The target was a HEAT repeat domain-containing protein from Cyanobacteriota.

Target sequence: MSFLHLDEYLNKEFSPDNWSDSAVIYALELVQKLTPADWDELKSCWRERPQEWQYRCAEIISDGDSQQAIPLLLEMLETPDDELTLTAADSLRSIEAAKQNLYLNPDVLKRLQVLSQSSSIAQIIVNELLKKLPVRL

Starting binder, a nanobody numbered sequentially along its chain: EVQLVESGGGLVQAGGSLRLSCAASGFTVSDYGMGWYRQAPGKQRVVVASIIPRGNILYPDSVKGRFTISRDNAKNTVYLQMNSLKPEDTAVYYCAKLGLMTASAPDHWGQGTQVTVSS

The two are predicted to dock like this:
């Protein structure tokens, strides 16, 4: 299975309930089969993909190889798209391996704190992610 | 017309359980985020459980492990199972329809159902 297969699948038209109820399951299977080269292609192209593709990607890669997924999710935290940032934060907080290796630059931290004020749901996501941060500075 | 109708509230003793129901009409619950909020007297309405459209379920620490949100798509209904209830859970509980985005604030609310937990 290659990056191309996942890329085409994430571009498909799904209703929200079709995605959440069933279609996401196959996407998770595709993520499990990605090689290091496939991850490199994903990391090189995701910024050019449509917004819905990016949200799906951020959601599903938390189930993949955490060594590959964590750096990509950290890049996604730096985007100006608030929904992508929160989706990436939600994925990062769910990855157990992130507890020991998660670093956020100060600008990302400030932006996450602002986003946490947008809703009670965002507040939960951000607060749980921030609990994973090592004490630095 | 979007409508959310809560039921299942009432008086229960501490340690008890209640199950709240939210019957939705005018939209499909699986297409949106759904949430349960509560409001104690003089306080702001706060989330106690949510299902976002992408399927993630979120609980604040104050209820985690005691409350469970679920949905029955065939009945277009969302539930809140509340176990090990404490007096501090006393509040009006509201079902809410969220937007399609994780950051979206609720755009529709039910009428609310009173939950009172006696010590």
């Amino acid at each position: 299975m290659s990056f191309l297969h996942l890329d085409e699948y994430l571009n498909k038209e799904f209703s929200p309930d079709n995605w959440s109820d069933s279609a996401v399951i196959y996407a998770l299977e595709l993520v499990q089969k990605l090689t290091p080269a496939d991850w490199d292609e994903l990391k090189s192209c995701w910024r050019e993909r449509p917004q819905e593709w990016q949200y799906r990607c951020a959601e599903i890669i938390s189930d993949g190889d955490s060594q590959q997924a964590i750096p990509l999710l950290l890049e996604m935290l730096e985007t100006p798209d608030d929904e992508l940032t929160l989706t990436a934060a939600d994925s990062l907080r769910s990855i157990e391996a992130a507890k020991q290796n998660l670093y956020l630059n100060p600008d990302v931290l400030k932006r996450l704190q602002v986003l946490s004020q947008s809703s009670s749901i965002a507040q939960i996501i951000v607060n749980e992610l921030l609990k994973k941060l090592p004490v630095r500075l | 017309e979007v409508q959310l109708v809560e039921s299942g509230g009432g008086l229960v003793q501490a340690g008890g359980s209640l199950r709240l129901s939210c019957a939705a009409s005018g939209f499909t619950v699986s297409d949106y985020g759904m949430g349960w909020y509560r409001q104690a007297p003089g306080k702001q309405r706060v989330v106690v459980a949510s299902i976002i459209p992408r399927g993630n379920i979120l609980y604040p620490d104050s209820v985690k492990g005691r409350f469970t949100i679920s949905r029955d798509n065939a009945k277009n209904t969302v539930y809140l199972q509340m176990n090990s209830l404490k007096p501090e859970d006393t509040a009006v509980y509201y079902c809410a329809k969220l937007g399609l985005m994780t950051a979206s604030a609720p755009d529709h609310w039910g009428q609310g159902t009173q939950v009172t937990v006696s010590s």

All structures and binding effects were computed rather than measured, so experiments might show otherwise.

## Variant 1

CDR1 residue D31, which lay near the target's like-charged D17, was mutated to H. As a result, predicted affinity was neither gained nor lost. H31 packed against target D17 and D21 and hydrogen-bonded to D21, without evident benefit. The starting design remained the baseline.

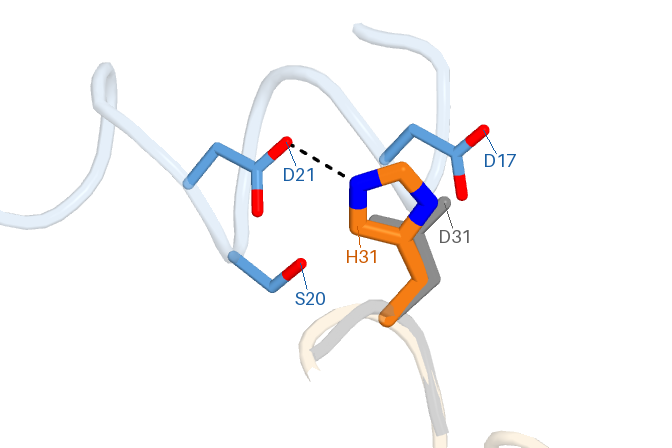
D (gray, superposed) to H (orange) at position 31, with target D17, S20 and D21 (blue). Each close-up shows one of several predicted models, with close polar atoms joined by dashes; the discussion ignores those that don't recur across predictions.

## Variant 2

S to E at position 30 replaced a CDR1 serine that hydrogen-bonded to target D17. Modelled binding was preserved. E30 lost that bond and rested against D17, where the like charges were apparently tolerated.

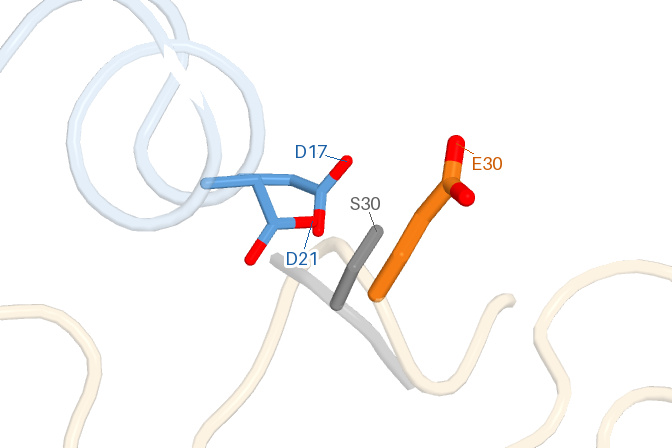
S to E at position 30, with target D17 and D21.

## Variant 3

D to N at position 31 removed the negative charge near target D17. This left predicted binding as it was. N31 hydrogen-bonded to target D21 and, through backbone, S20, but binder S30 lost its bond to D17, possibly offsetting these additions.

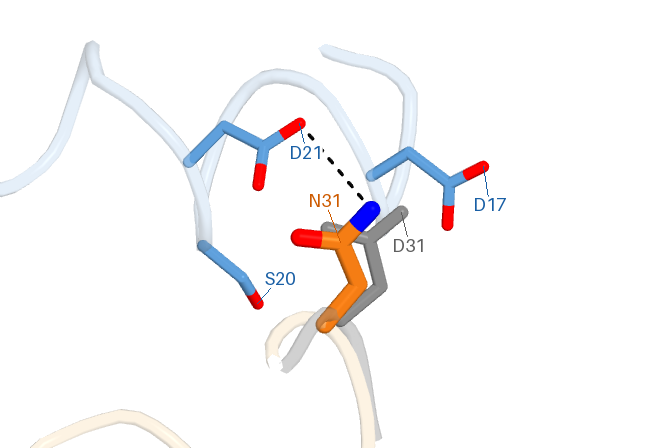
D (superposed) to N at position 31, with target D17, S20 and D21.

## Variant 4

S to R at position 30 replaced the serine bonded to target D17 with a positive residue. The variant's computed affinity was maintained. R30 formed a salt bridge with D17, yet neither charge at this position had mattered much. The starting design was still the baseline.

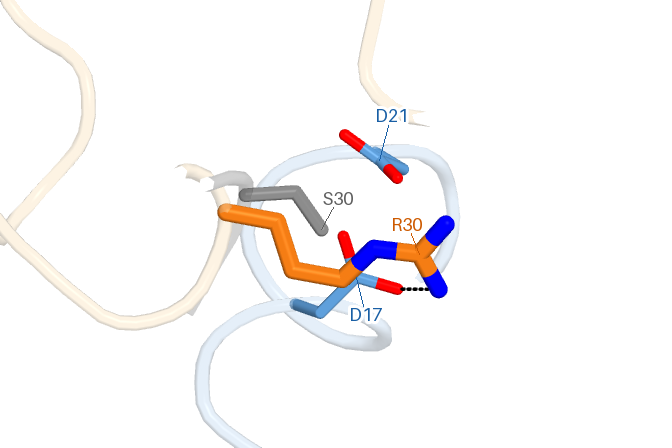
S to R at position 30, with target D17 and D21.

## Variant 5

L to G at position 98 removed a CDR3 side chain that packed against target I121. For this variant, predicted affinity declined. No reliable pose emerged, so lost hydrophobic contact and a looser loop were only possible explanations.

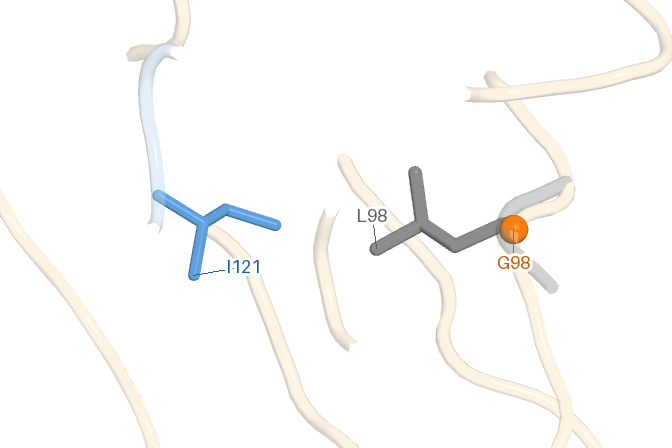
L to G at position 98, overlaid on the baseline pose, with target I121.

## Variant 6

T to L at position 102 and A to S at position 103 were combined in CDR3. Both original residues made backbone hydrogen bonds with target E83, while T102 also bonded to it by its side chain and touched target L86. Predicted binding got better, and this variant became the baseline.

L102 packed against target E83, L86 and I125 and added a backbone bond with S119, while S103 added a hydrogen bond to E83. Either hydrophobic packing or the new hydroxyl could have contributed.

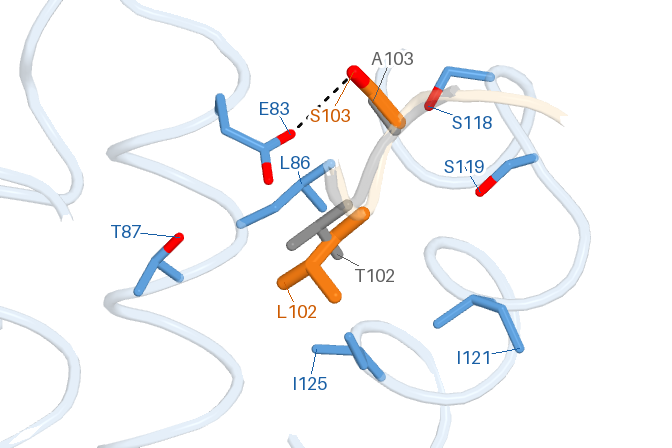
T to L at position 102 and A to S at position 103, with target E83, L86, S119 and I125.

## Variant 7

M to G at position 101 was paired with S to R at position 103. M101 had packed against target Y55 and E83, and S103 had hydrogen-bonded to E83. As a result of the pair, much predicted affinity was lost. The complex could not be modelled confidently, and the effects of removing methionine and adding bulky arginine could not be separated.

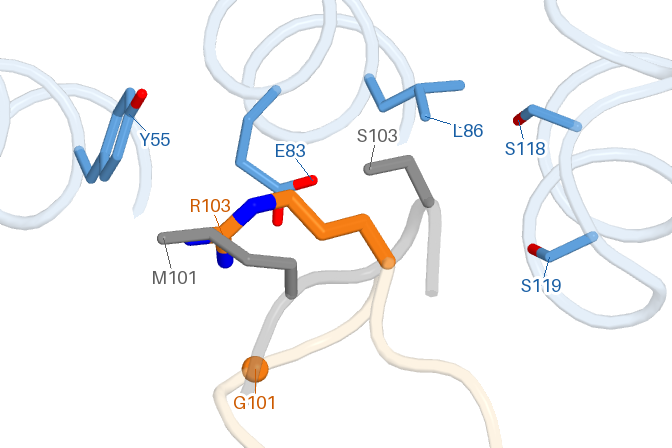
M to G at position 101 and S to R at position 103, overlaid on the baseline pose, with target Y55 and E83.

## Variant 8

D to H at position 31 was tested on the newer baseline, where D31 lay near target D17 and D21 and made a backbone bond with S20. Modelled binding was enhanced, and H31 was carried forward.

H31 only grazed target S20, so its own contacts did not explain the gain. Removing the charge may have mattered more than in variant 1 because D31 now faced two acidic residues.

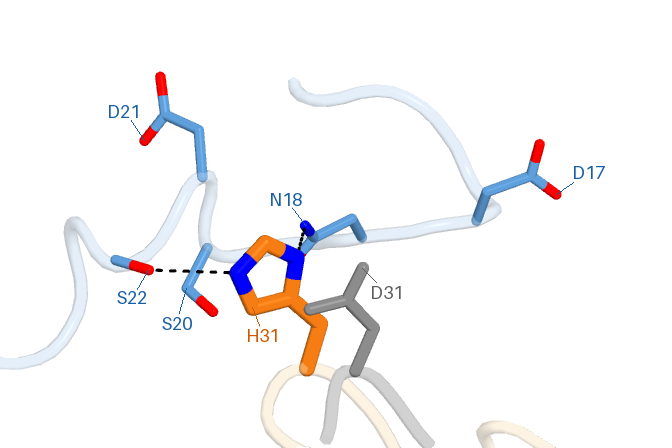
D to H at position 31, with target D17, S20 and D21.

## Variant 9

H to S at position 31 replaced the histidine that grazed target S20. This left predicted binding about the same, and H31 stayed. S31 touched target D17 and bonded with S20 and D21, suggesting that a small neutral residue could also serve.

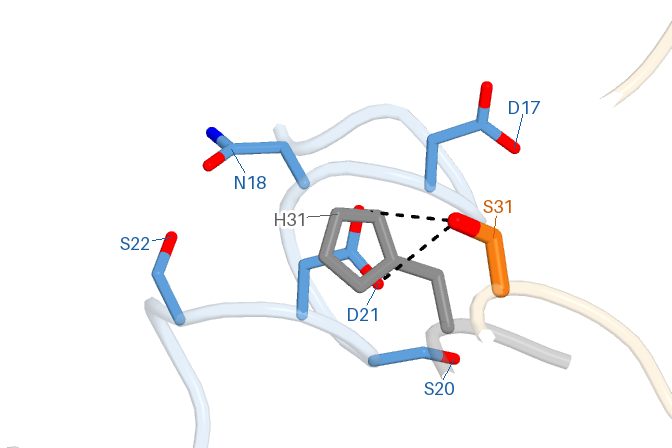
H to S at position 31, with target D17, S20 and D21.

## Variant 10

L to T at position 102 replaced a leucine that packed against target L86 and I125 and made backbone bonds with E83 and S119. The variant's predicted affinity decreased sharply. T102 retained only bonds to E83. With binder S103 unchanged, this isolated the value of leucine, probably its hydrophobic packing.

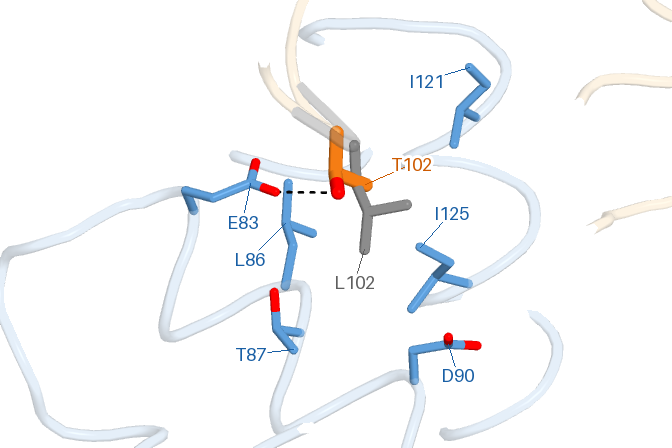
L to T at position 102, with target E83, L86 and I125.

## Variant 11

L to G at position 102 removed the side chain lying against target L86 and I125. For this variant, computed affinity declined. G102 merely brushed target I121, consistent with a need for nonpolar bulk. The contacts did not explain why glycine cost less than threonine.

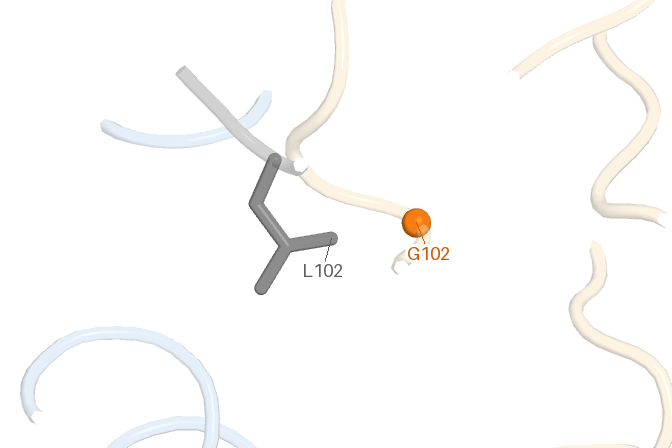
L to G at position 102, with the baseline binder overlaid on the new pose.

## Variant 12

R to W at position 54 altered CDR2, where R54 touched target V24 and E59, bonded to the E59 backbone and formed a salt bridge with D63. Predicted binding got worse. W54 kept the packing but neither polar interaction, suggesting that bulk alone did not satisfy this acidic patch.

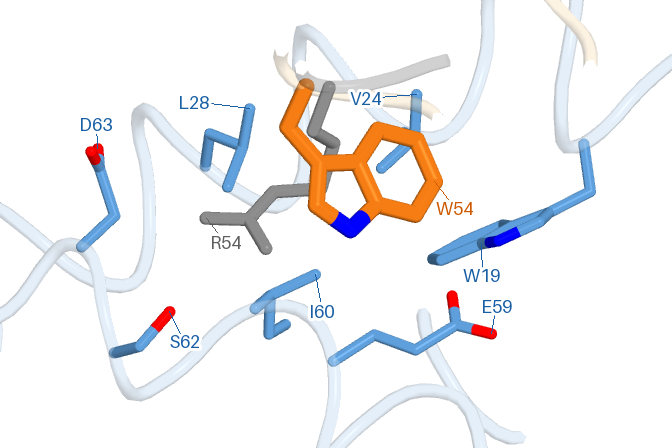
R to W at position 54, with target V24, E59 and D63.

## Variant 13

I to F at position 52 replaced a CDR2 residue in marginal contact with target D90. The result was a large gain in predicted affinity, and the variant became the baseline. F52 packed against target I121, probably because its larger ring reached this hydrophobic surface. Binder H31 also gained contacts with target D17 and S20, as did binder Y32 with P16.

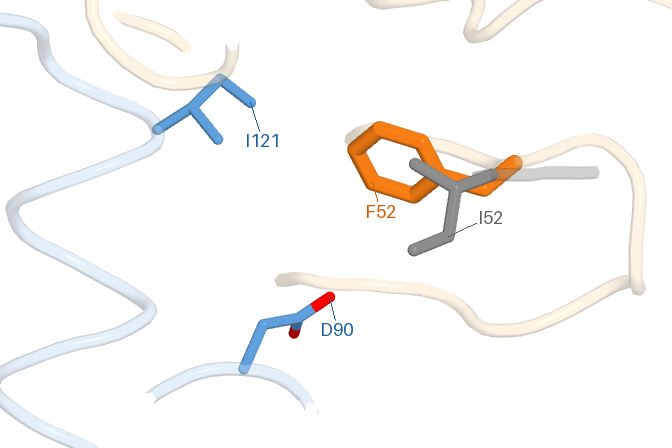
I to F at position 52, with target D90 and I121.

## Variant 14

L to V at position 102 shortened the side chain touching target L86 and I125. Modelled binding was diminished. V102 still reached both, plus D90, but its backbone bonds with target E83 and S119 disappeared, as did that of binder S103 with E83. Branching close to the backbone, shared with threonine, may have shifted the loop.

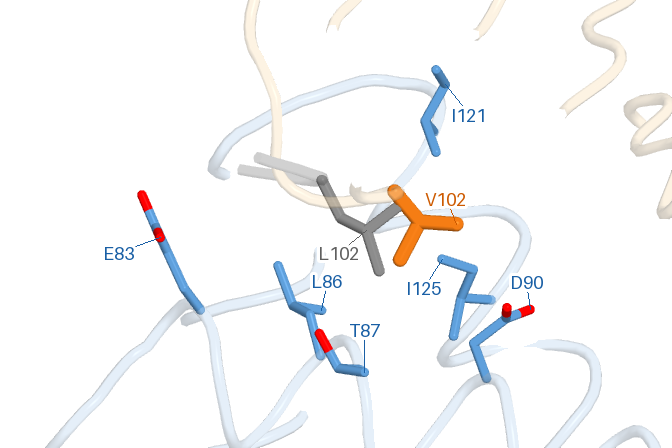
L to V at position 102, with target E83, L86, D90 and I125.

## Variant 15

R to I at position 54 replaced an arginine that now touched target L28, bonded to the E59 backbone and formed salt bridges with E59 and D63. This weakened predicted binding. I54 only packed against E59, again suggesting that arginine's polar interactions mattered.

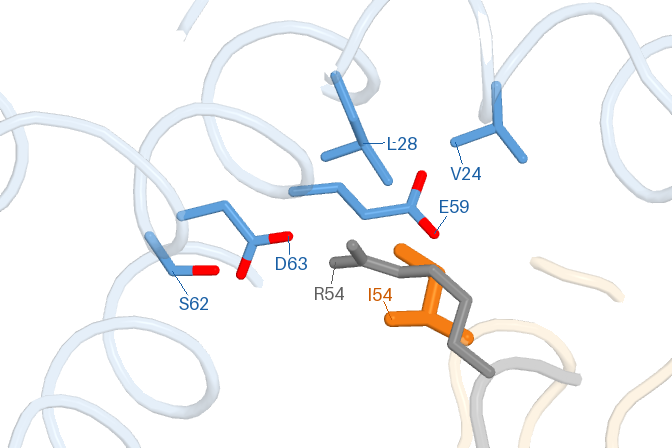
R to I at position 54, with target L28, E59 and D63.

## Variant 16

L to Y at position 102 placed an aromatic ring where leucine met target L86 and I125. The variant's predicted affinity was maintained, and L102 stayed in the baseline. Y102 kept both contacts, reached target T87 and I121 and hydrogen-bonded to D90, perhaps compensating for its lost backbone bond with S119.

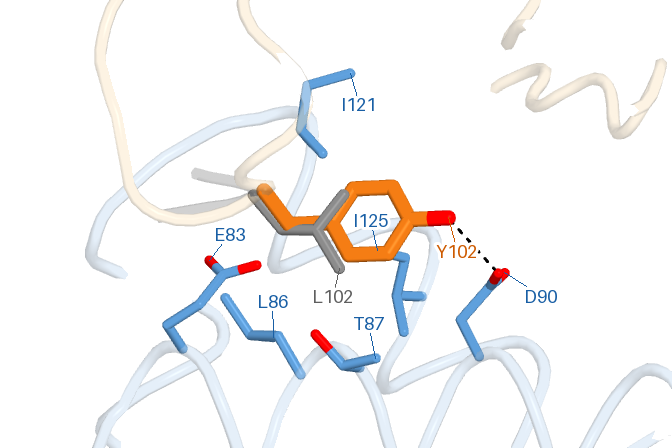
L to Y at position 102, with target L86, T87, D90, I121 and I125.

## Variant 17

H to Y at position 31 was combined with R to K at position 54. H31 had contacted target D17, S20 and D21, and R54 had formed salt bridges with target E59 and D63. For this variant, predicted affinity declined steeply. Y31 touched only D21, and K54, although positive, kept only the bond to the E59 backbone. Either mutation or both could have been responsible.

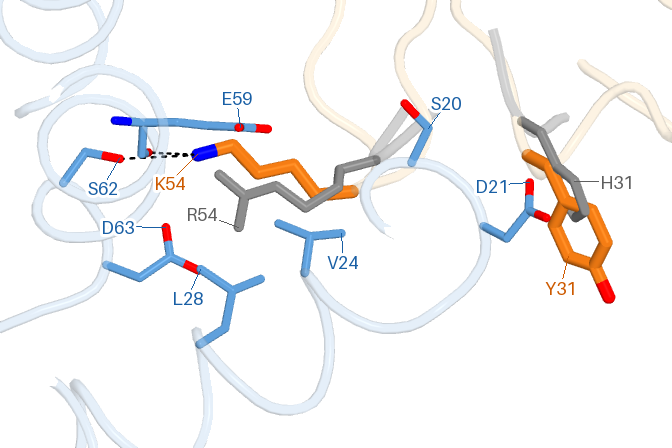
H to Y at position 31 and R to K at position 54, with target S20, D21, E59 and D63.

## Final design

Variant 13 was the best design, with far better predicted binding than the start. It carried H31, F52, L102 and S103.

Final sequence: EVQLVESGGGLVQAGGSLRLSCAASGFTVSHYGMGWYRQAPGKQRVVVASIFPRGNILYPDSVKGRFTISRDNAKNTVYLQMNSLKPEDTAVYYCAKLGLMLSSAPDHWGQGTQVTVSS

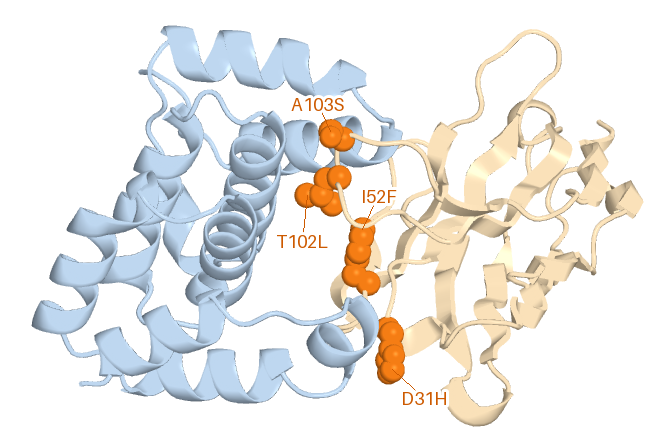
The final complex, with the target pale blue, the binder pale orange and the mutated side chains as orange spheres.

The predictions favored a binder that covered the target's hydrophobic helical surface, with F52 and L98 against target I121, and leucine or tyrosine at position 102 against target L86 and I125. At the acidic patches, they favored arginine at position 54 for target E59 and D63 and, once CDR3 had changed, histidine or serine over aspartate at position 31. Binder M101 and S103 contacted target E83, although neither was tested alone.

Position 30 tolerated either charge. The predictions disfavored glycine at position 98, small or beta-branched residues at 102 and hydrophobic replacements at 54, along with G101 paired with R103 and Y31 paired with K54.